# Reading the interface of a minibinder against a MarR family regulator

The surface this binder covered was almost entirely helical, with leucines and other hydrophobic side chains lying among arginines, glutamines and acidic residues. It belonged to a putative MarR family transcriptional regulator from Actinomycetes, possibly just one domain of that protein.

Target sequence: MRRFQRQLKLLYRRVRRERPATEGRPLTDLQMLAALDRAAEPLRPSELADELDMARSNVASTLRSLEADGLIERRGDPTDGRKAFITISDSGRRMVTVARRGWLAWLQHAIDDELTAEEQDILLRAADLMQRLSELPESAALPR

Starting binder, 63 residues: YEEEFEALIEQGMTTDSPRIAREAVRRIVELLREHPELARDPRAALAYLIVVGGLGEMESSSS

A model of the two together, with the target as the first chain:
């Protein structure tokens, strides 16, 4: 089990390097846009900071940059920025979508080129096993 | 639901917060339970495992 976990960590690091759709933007920009894209309703900057577990000053700085680039929109009371609501723009949503698909496409390409059909079948069997374990009922004494 | 799954995988891959990564894993498990066809996709299975690996990286780096 420990070797498997170590190997997963190495693969995680490798795949993170294949995020070409960031176009040189900091990872925090993508994190913020993605959180806004997931939100069912517009968020206040303080709510976004809580959602991302980020310092308020970092959120404020990132929001200014994203707004300047047209990736987000502000709505609300023009006299009090704390009452503003933040939404992702169409351009911002497109950037998040492209980023998500970029590294998944890389992964699919790597799988097809580097793994045999039999090795790919092993991955499918692993997914079946994980699904079975994920379907176990919750125990009242589950560890934290 | 494919777009929702992709969003959760991206969240787990981009965050440096173990709290956020843990939440992503929890929600991915729920989504796979709701959509068994997604759980049979080898790309989706491997992406999920990678996010779990990322969570382990964040938690073990504190020790």
């Amino acid at each position: 089990m420990r070797r498997f976990q170590r190997q997963l960590k190495l693969l995680y690091r490798r795949v993170r390097r294949e995020r070409p759709a960031t176009e040189g933007r900091p990872l925090t920009d993508l994190q913020m846009l993605a959180a806004l894209d997931r939100a069912a309703e517009p968020l206040r900057p303080s709510e976004l900071a809580d959602e991302l577990d980020m310092a308020r000053s970092n959120v404020a700085s990132t929001l200014r940059s994203l707004e300047a680039d047209g990736l987000i929109e502000r709505r609300g009371d023009p006299t009090d920025g704390r009452k503003a609501f933040i939404t992702i723009s169409d351009s911002g949503r497109r950037m998040v979508t492209v980023a998500r698909r970029g590294w998944l496409a890389w992964l699919q390409h790597a799988i097809d080129d580097e793994l045999t059909a039999e090795e790919q079948d092993i991955l499918l069997r692993a997914a079946d096993l994980m699904q079975r374990l994920s379907e176990l009922p919750e125990s009242a004494a589950l560890p934290r | 639901y494919e777009e929702e799954f992709e969003a959760l995988i991206e969240q787990g891959m981009t965050t440096d917060s173990p709290r956020i990564a843990r939440e992503a894993v929890r929600r991915i498990v729920e989504l796979l339970r709701e959509h068994p066809e997604l759980a049979r996709d080898p790309r989706a299975a491997l992406a999920y495992l990678i996010v779990v690996g990322g969570l382990g990286e964040m938690e073990s780096s504190s020790s």

All structures and binding changes here were calculated, and none was checked by experiment. Each mutant carried substitutions in the binder and was compared with the current lead, which at first was the starting design.

## 1. L46F

L46F left predicted binding unchanged. From helix 4 of the binder, both leucine and phenylalanine nestled against target Leu11, Leu107, Ile111 and Leu123. This hydrophobic patch apparently had room for a ring, but the ring found no new partner. Leucine was kept.

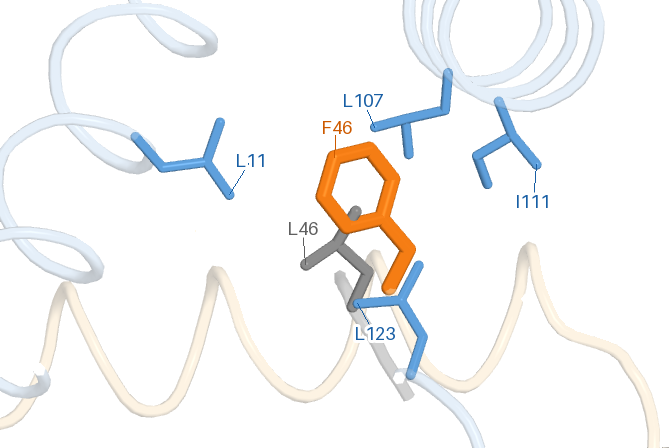
L46F beside target Leu11, Leu107, Ile111 and Leu123, with the old side chain gray, the new one orange and target residues blue. In every panel, a dashed line is a polar contact in that particular model; only those that persist from model to model count as bonds in the text.

## 2. Q11M, M13W and E57T

Q11M, M13W and E57T together made no appreciable difference to predicted binding. In helix 1, the tryptophan reached target Leu104 and Leu107 but gave up Tyr12, while Met11 lacked the glutamine's hydrogen bond to target Arg38. In helix 4, the threonine lost the salt bridge to target Arg13. Gains and losses may have cancelled, and none of the three was retained.

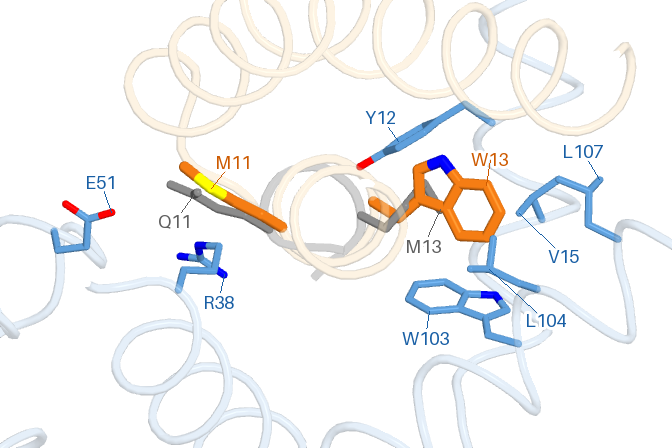
M13W and Q11M with target Tyr12, Arg38, Trp103, Leu104 and Leu107.

## 3. R43Q

The calculation neither favored nor disfavored R43Q. The helix 4 arginine had rested on target Gln108, whereas glutamine also met Leu104 and Ile111 and hydrogen bonded to the Leu104 backbone. Binder Gln11 meanwhile lost its hydrogen bond to target Arg38, perhaps offsetting the gain. The starting design remained the current lead.

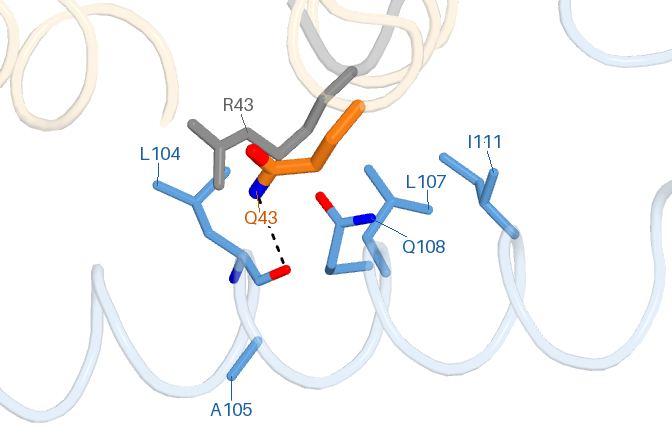
R43Q near target Leu104, Gln108 and Ile111.

## 4. G56I

G56I was expected to be a stronger binder. The helix 4 glycine had only grazed target Lys9, but isoleucine lay against both Gln5 and Lys9. Covering the hydrocarbon parts of those side chains, and removing a flexible glycine from a helix, probably outweighed the loss of hydrogen bonds from binder Gln11 and Ser60. This became the current lead.

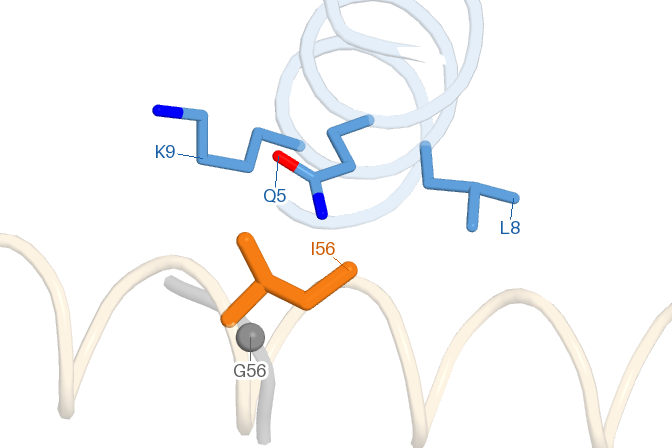
G56I alongside target Gln5, Leu8 and Lys9.

## 5. E6A

Predicted binding improved with E6A, which was carried forward. The helix 1 glutamate had leaned on target Leu104 without forming a salt bridge. Alanine kept that contact and added target Arg100. A small, helix-friendly residue plausibly suited this spot better than a charge pressed against a leucine.

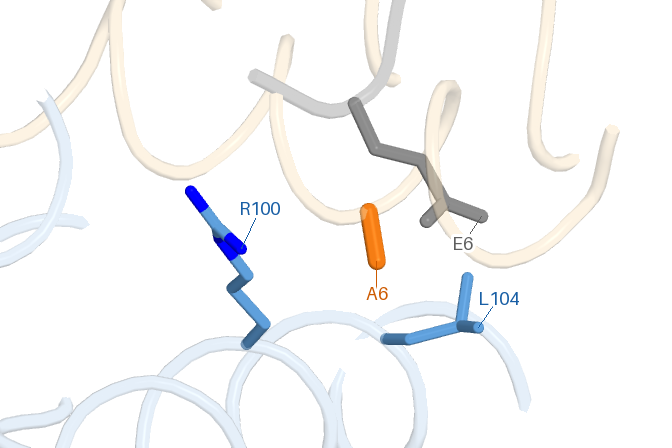
E6A next to target Arg100 and Leu104.

## 6. M13L

The calculation favored M13L, making it the current lead. Like methionine, leucine sat among target Tyr12, Val15, Arg16 and Trp103, and its backbone still hydrogen bonded to Arg16. The contacts therefore did not explain the gain, although a less flexible side chain may have paid less to settle into place.

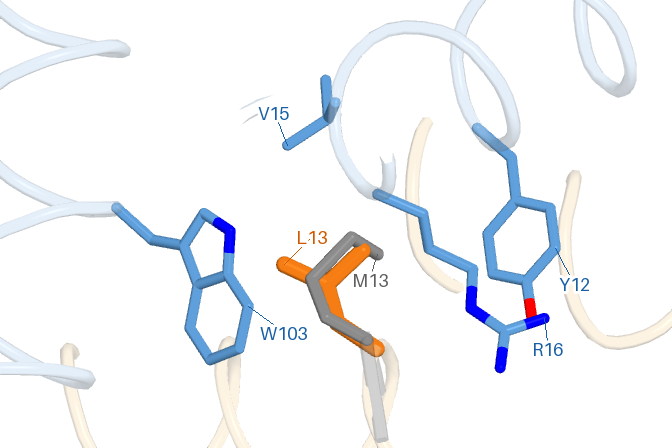
M13L among target Tyr12, Val15, Arg16 and Trp103.

## 7. A7D, E10L and V29E

The mutant combining A7D, E10L and V29E was expected to bind more strongly, and all three were kept. In helix 1, Leu10 gave up the glutamate's salt bridge to target Arg100 but added contact with Ala34, while Asp7 paired with both target Arg38 and Arg100. In effect, the negative charge moved one helical turn.

In helix 2, Val29 had no lasting contact in the current lead. Glutamate there hydrogen bonded to target Gln131 and Ser134, despite the like charge of nearby Glu135. No single substitution could be credited.

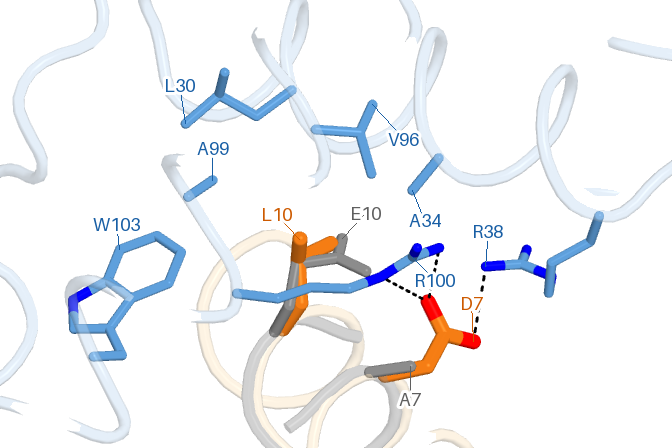
E10L and A7D with target Ala34, Arg38, Arg100 and Trp103.

## 8. R43Q and S60E

Pairing R43Q with S60E improved predicted binding and produced the next lead. Gln43 preserved the arginine's hydrogen bond to target Gln108 and added one to the Leu104 backbone. Near the end of helix 4, Glu60 formed a salt bridge with target Lys9, which serine had scarcely reached. Since R43Q alone had been neutral, the salt bridge was the likelier cause, though that earlier test used a different background.

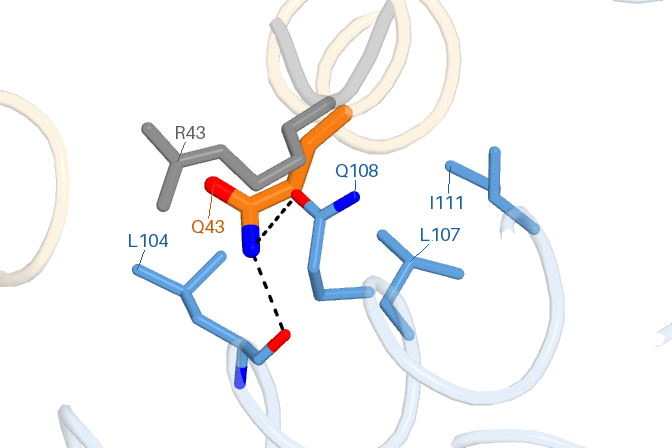
R43Q beside target Leu104, Leu107, Gln108 and Ile111.

## 9. I20V and I56F

With I20V and I56F, predicted binding stayed about level. Valine in helix 2 touched target Leu52 just as isoleucine had. Phe56 extended its position's reach to target Leu8, but binder Glu60 no longer lay against target Lys9. The extra bulk seemed to offer no net benefit, and both isoleucines stayed.

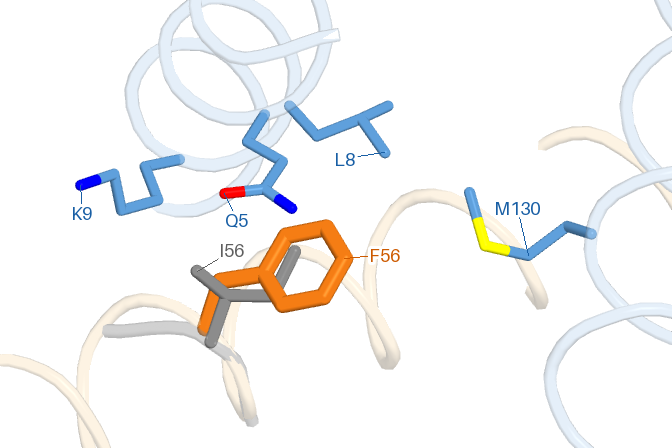
I56F near target Gln5, Leu8 and Lys9.

## 10. E29D

E29D was expected to be a weaker binder and was dropped. Aspartate held the hydrogen bond to target Ser134 but lost both the packing and the backbone hydrogen bond with Gln131. Escaping the like charge of target Glu135 did not compensate, suggesting that glutamate's extra length mattered.

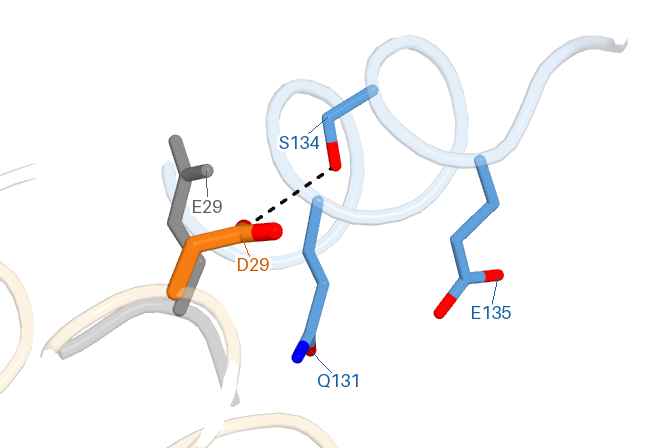
E29D with target Gln131, Ser134 and Glu135.

## 11. I50A

Predicted binding was essentially unaffected by I50A. The helix 4 isoleucine had touched target Leu11, Tyr12, Val15 and Leu107, whereas alanine reached only Leu11. New contacts elsewhere, including binder Leu49 with target Leu8, may have made up the difference. The current lead kept isoleucine.

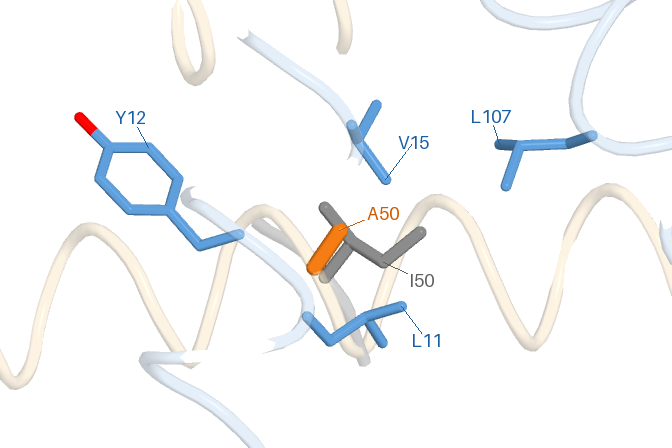
I50A facing target Leu11, Tyr12, Val15 and Leu107.

## 12. I9V, L49M, I50A and M58A

The combination of I9V, L49M, I50A and M58A was favored by the calculation and became the current lead. In helix 4, Leu49 had touched target Ala127 and Met130, and the longer methionine added Leu8, Leu123 and Ala126. Ala50 again retained only target Leu11. Val9 in helix 1 preserved contact with target Leu104, while Ala58 gave up a marginal brush with target Tyr12. Better filling of the hydrophobic surface by Met49 was a plausible explanation, but it was not tested alone.

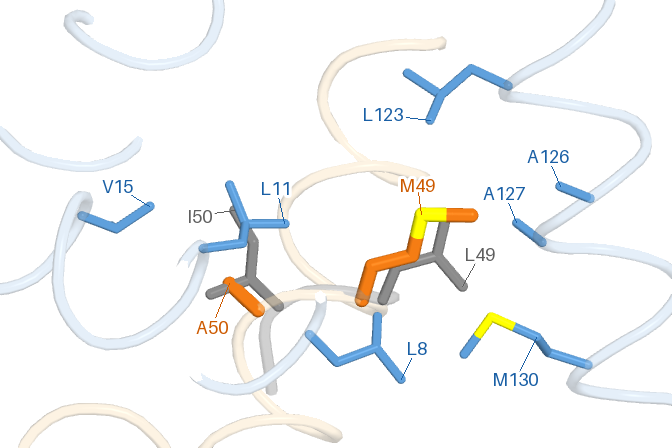
L49M and I50A with target Leu8, Leu11, Leu123, Ala126, Ala127 and Met130.

## 13. A47F, I56G and E57L

Predicted binding fell sharply with A47F, I56G and E57L, so all were discarded. Phe47 in helix 4 spread across target Val15, Trp103, Leu104 and Leu107, where alanine had made little contact, and may have crowded helix 1, which lost some packing. Gly56 surrendered the hold on target Gln5, Leu8 and Lys9, and Leu57 removed the salt bridge to target Arg13. The earlier G56I result suggested that restoring glycine accounted for part of the loss.

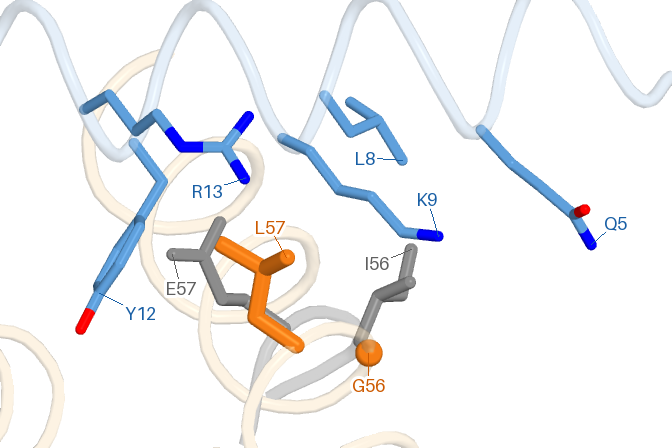
E57L and I56G near target Gln5, Leu8, Lys9, Tyr12 and Arg13.

## 14. A50H

A50H was strongly disfavored by the calculation. Histidine touched target Tyr12 and Val15 in addition to alanine's partner, Leu11. Isoleucine had reached these same residues without penalty, so the likely problem was burying a rigid, polar ring in a hydrophobic site. Alanine stayed.

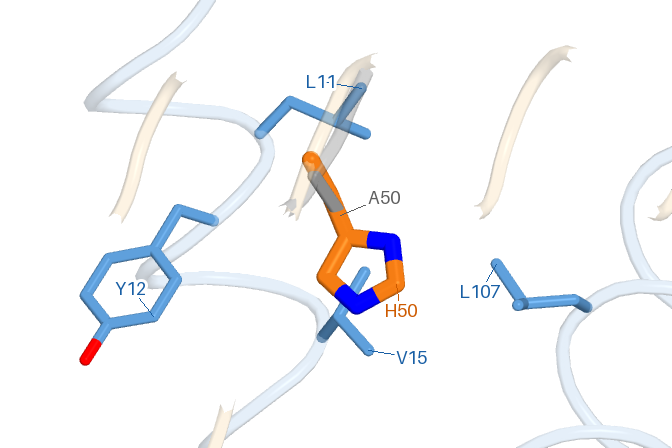
A50H against target Leu11, Tyr12, Val15 and Leu107.

## 15. L32F

L32F brought no clear change in predicted binding and was not adopted. The helix 2 leucine had barely reached target Gln131, while phenylalanine rested against it. Laying a ring on this polar side chain apparently added little, and binder Leu10 lost contact with target Trp103.

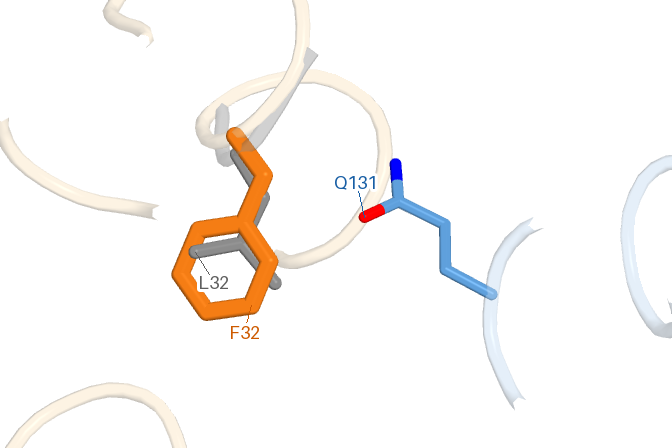
L32F beside target Gln131.

## 16. E3W and Q43L

The calculation rated the mutant with E3W and Q43L about equal to the current lead. Trp3 in helix 1 lay on target Arg100, which glutamate had hardly contacted. Leu43 exchanged hydrogen bonds to target Leu104 and Gln108 for added packing against Leu107 and Ile111. That may have been an even trade, and neither substitution was kept.

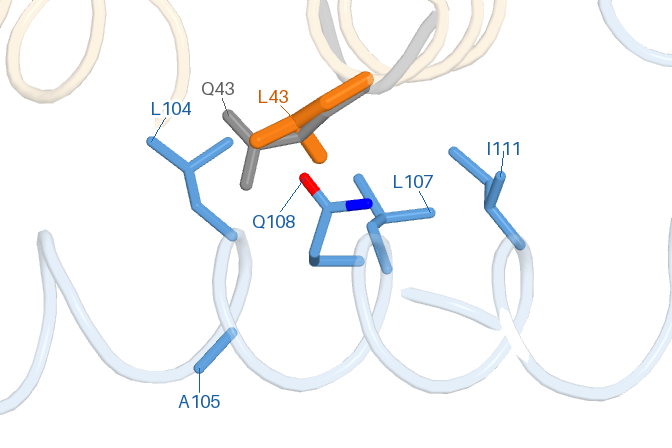
Q43L among target Leu104, Leu107, Gln108 and Ile111.

## 17. Q11I and Y48I

Q11I with Y48I gave what was expected to be a much weaker binder, and both were rejected. Ile11 still touched target Arg38, as glutamine had. In helix 4, however, Tyr48 had covered target Ala127, Met130 and Gln131, and isoleucine made no stable contact. Binder Glu29 also lost target Gln131 and Ser134. Removing the ring was the likelier cause, though it was not isolated.

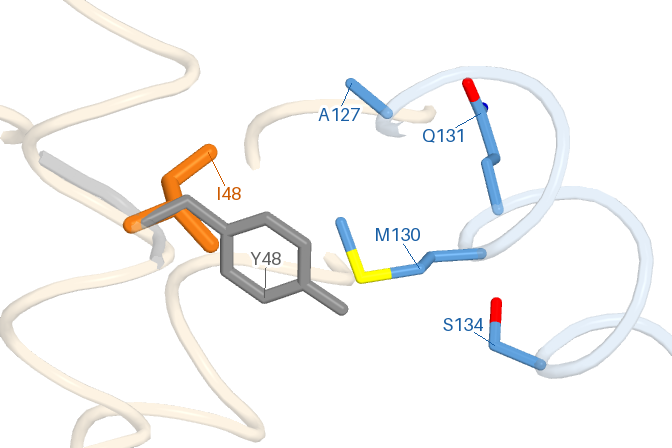
Y48I near target Ala127, Met130, Gln131 and Ser134.

## 18. M49R

M49R reduced predicted binding, so methionine remained. Arginine still reached target Leu8, Ala127 and Met130 but lost Leu123 and Ala126. Its charge had no partner on this hydrophobic surface, which probably made it costly to bury.

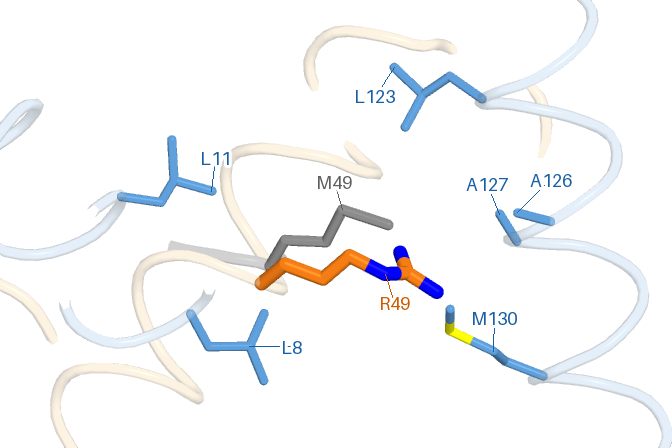
M49R with target Leu8, Leu123, Ala126, Ala127 and Met130.

## 19. L10E, E29V, Y48L and M49F

The calculation heavily disfavored the combination of L10E, E29V, Y48L and M49F. Glu10 lost target Ala34 and Ala99 without regaining a salt bridge, and Phe49 kept methionine's partners except target Ala127. Neither Val29 nor Leu48 held any persistent contact, so both positions let go of the target helix around Gln131. That echoed mutant 17, although the blame could not be apportioned. None was carried forward.

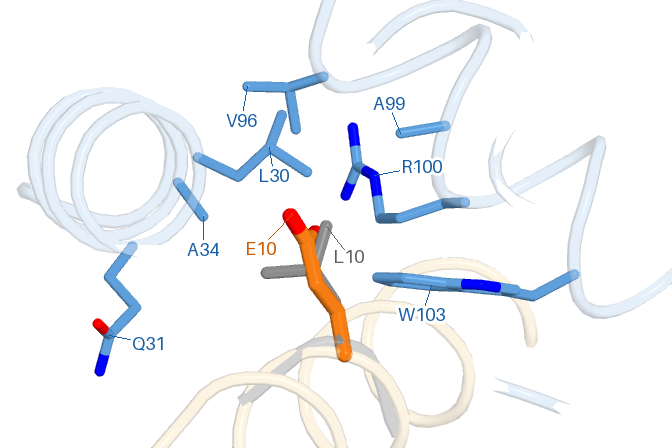
L10E near target Ala34, Ala99, Arg100 and Trp103.

## What this target wanted from a binder

Mutant 12 was the best design overall. Its interface was modelled with confidence, and it was expected to be a far stronger binder than the starting design.

Final binder: YEEEFADLVLQGLTTDSPRIAREAVRRIEELLREHPELARDPQAALAYMAVVGGLIEAEESSS

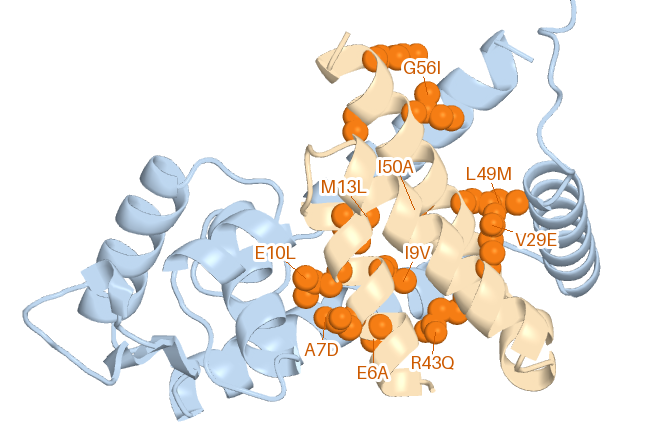
The whole final complex, with the target pale blue, the binder pale orange and side chains that differ from the start as orange spheres.

The predictions favored a hydrophobic center built from binder helices 1 and 4. Leu10 and Leu13 met target Trp103, Leu46 sat by target Leu107 and Ile111, Met49 spanned target Leu8 to Met130, and Ile56 covered target Gln5, Leu8 and Lys9. Alanine was preferred to glutamate at binder position 6, and either alanine or isoleucine served at 50. Tyr48 appeared important for covering target Ala127, Met130 and Gln131, although it was only ever replaced in combinations.

Around that center, the favored designs placed acids against the target's basic residues: Asp7 with Arg38 and Arg100, Glu57 with Arg13, and Glu60 with Lys9. Binder position 29 did better with glutamate than aspartate for reaching target Gln131 and Ser134.

The calculations argued against histidine at binder position 50, arginine at 49, glycine at 56 and, less directly, aliphatic replacements for Tyr48. Larger rings at 3, 13, 32, 46 and 56, some tried only in combinations, brought no predicted gain. Overall, the predictions favored side chains matched in length and polarity to their part of the surface over extra bulk.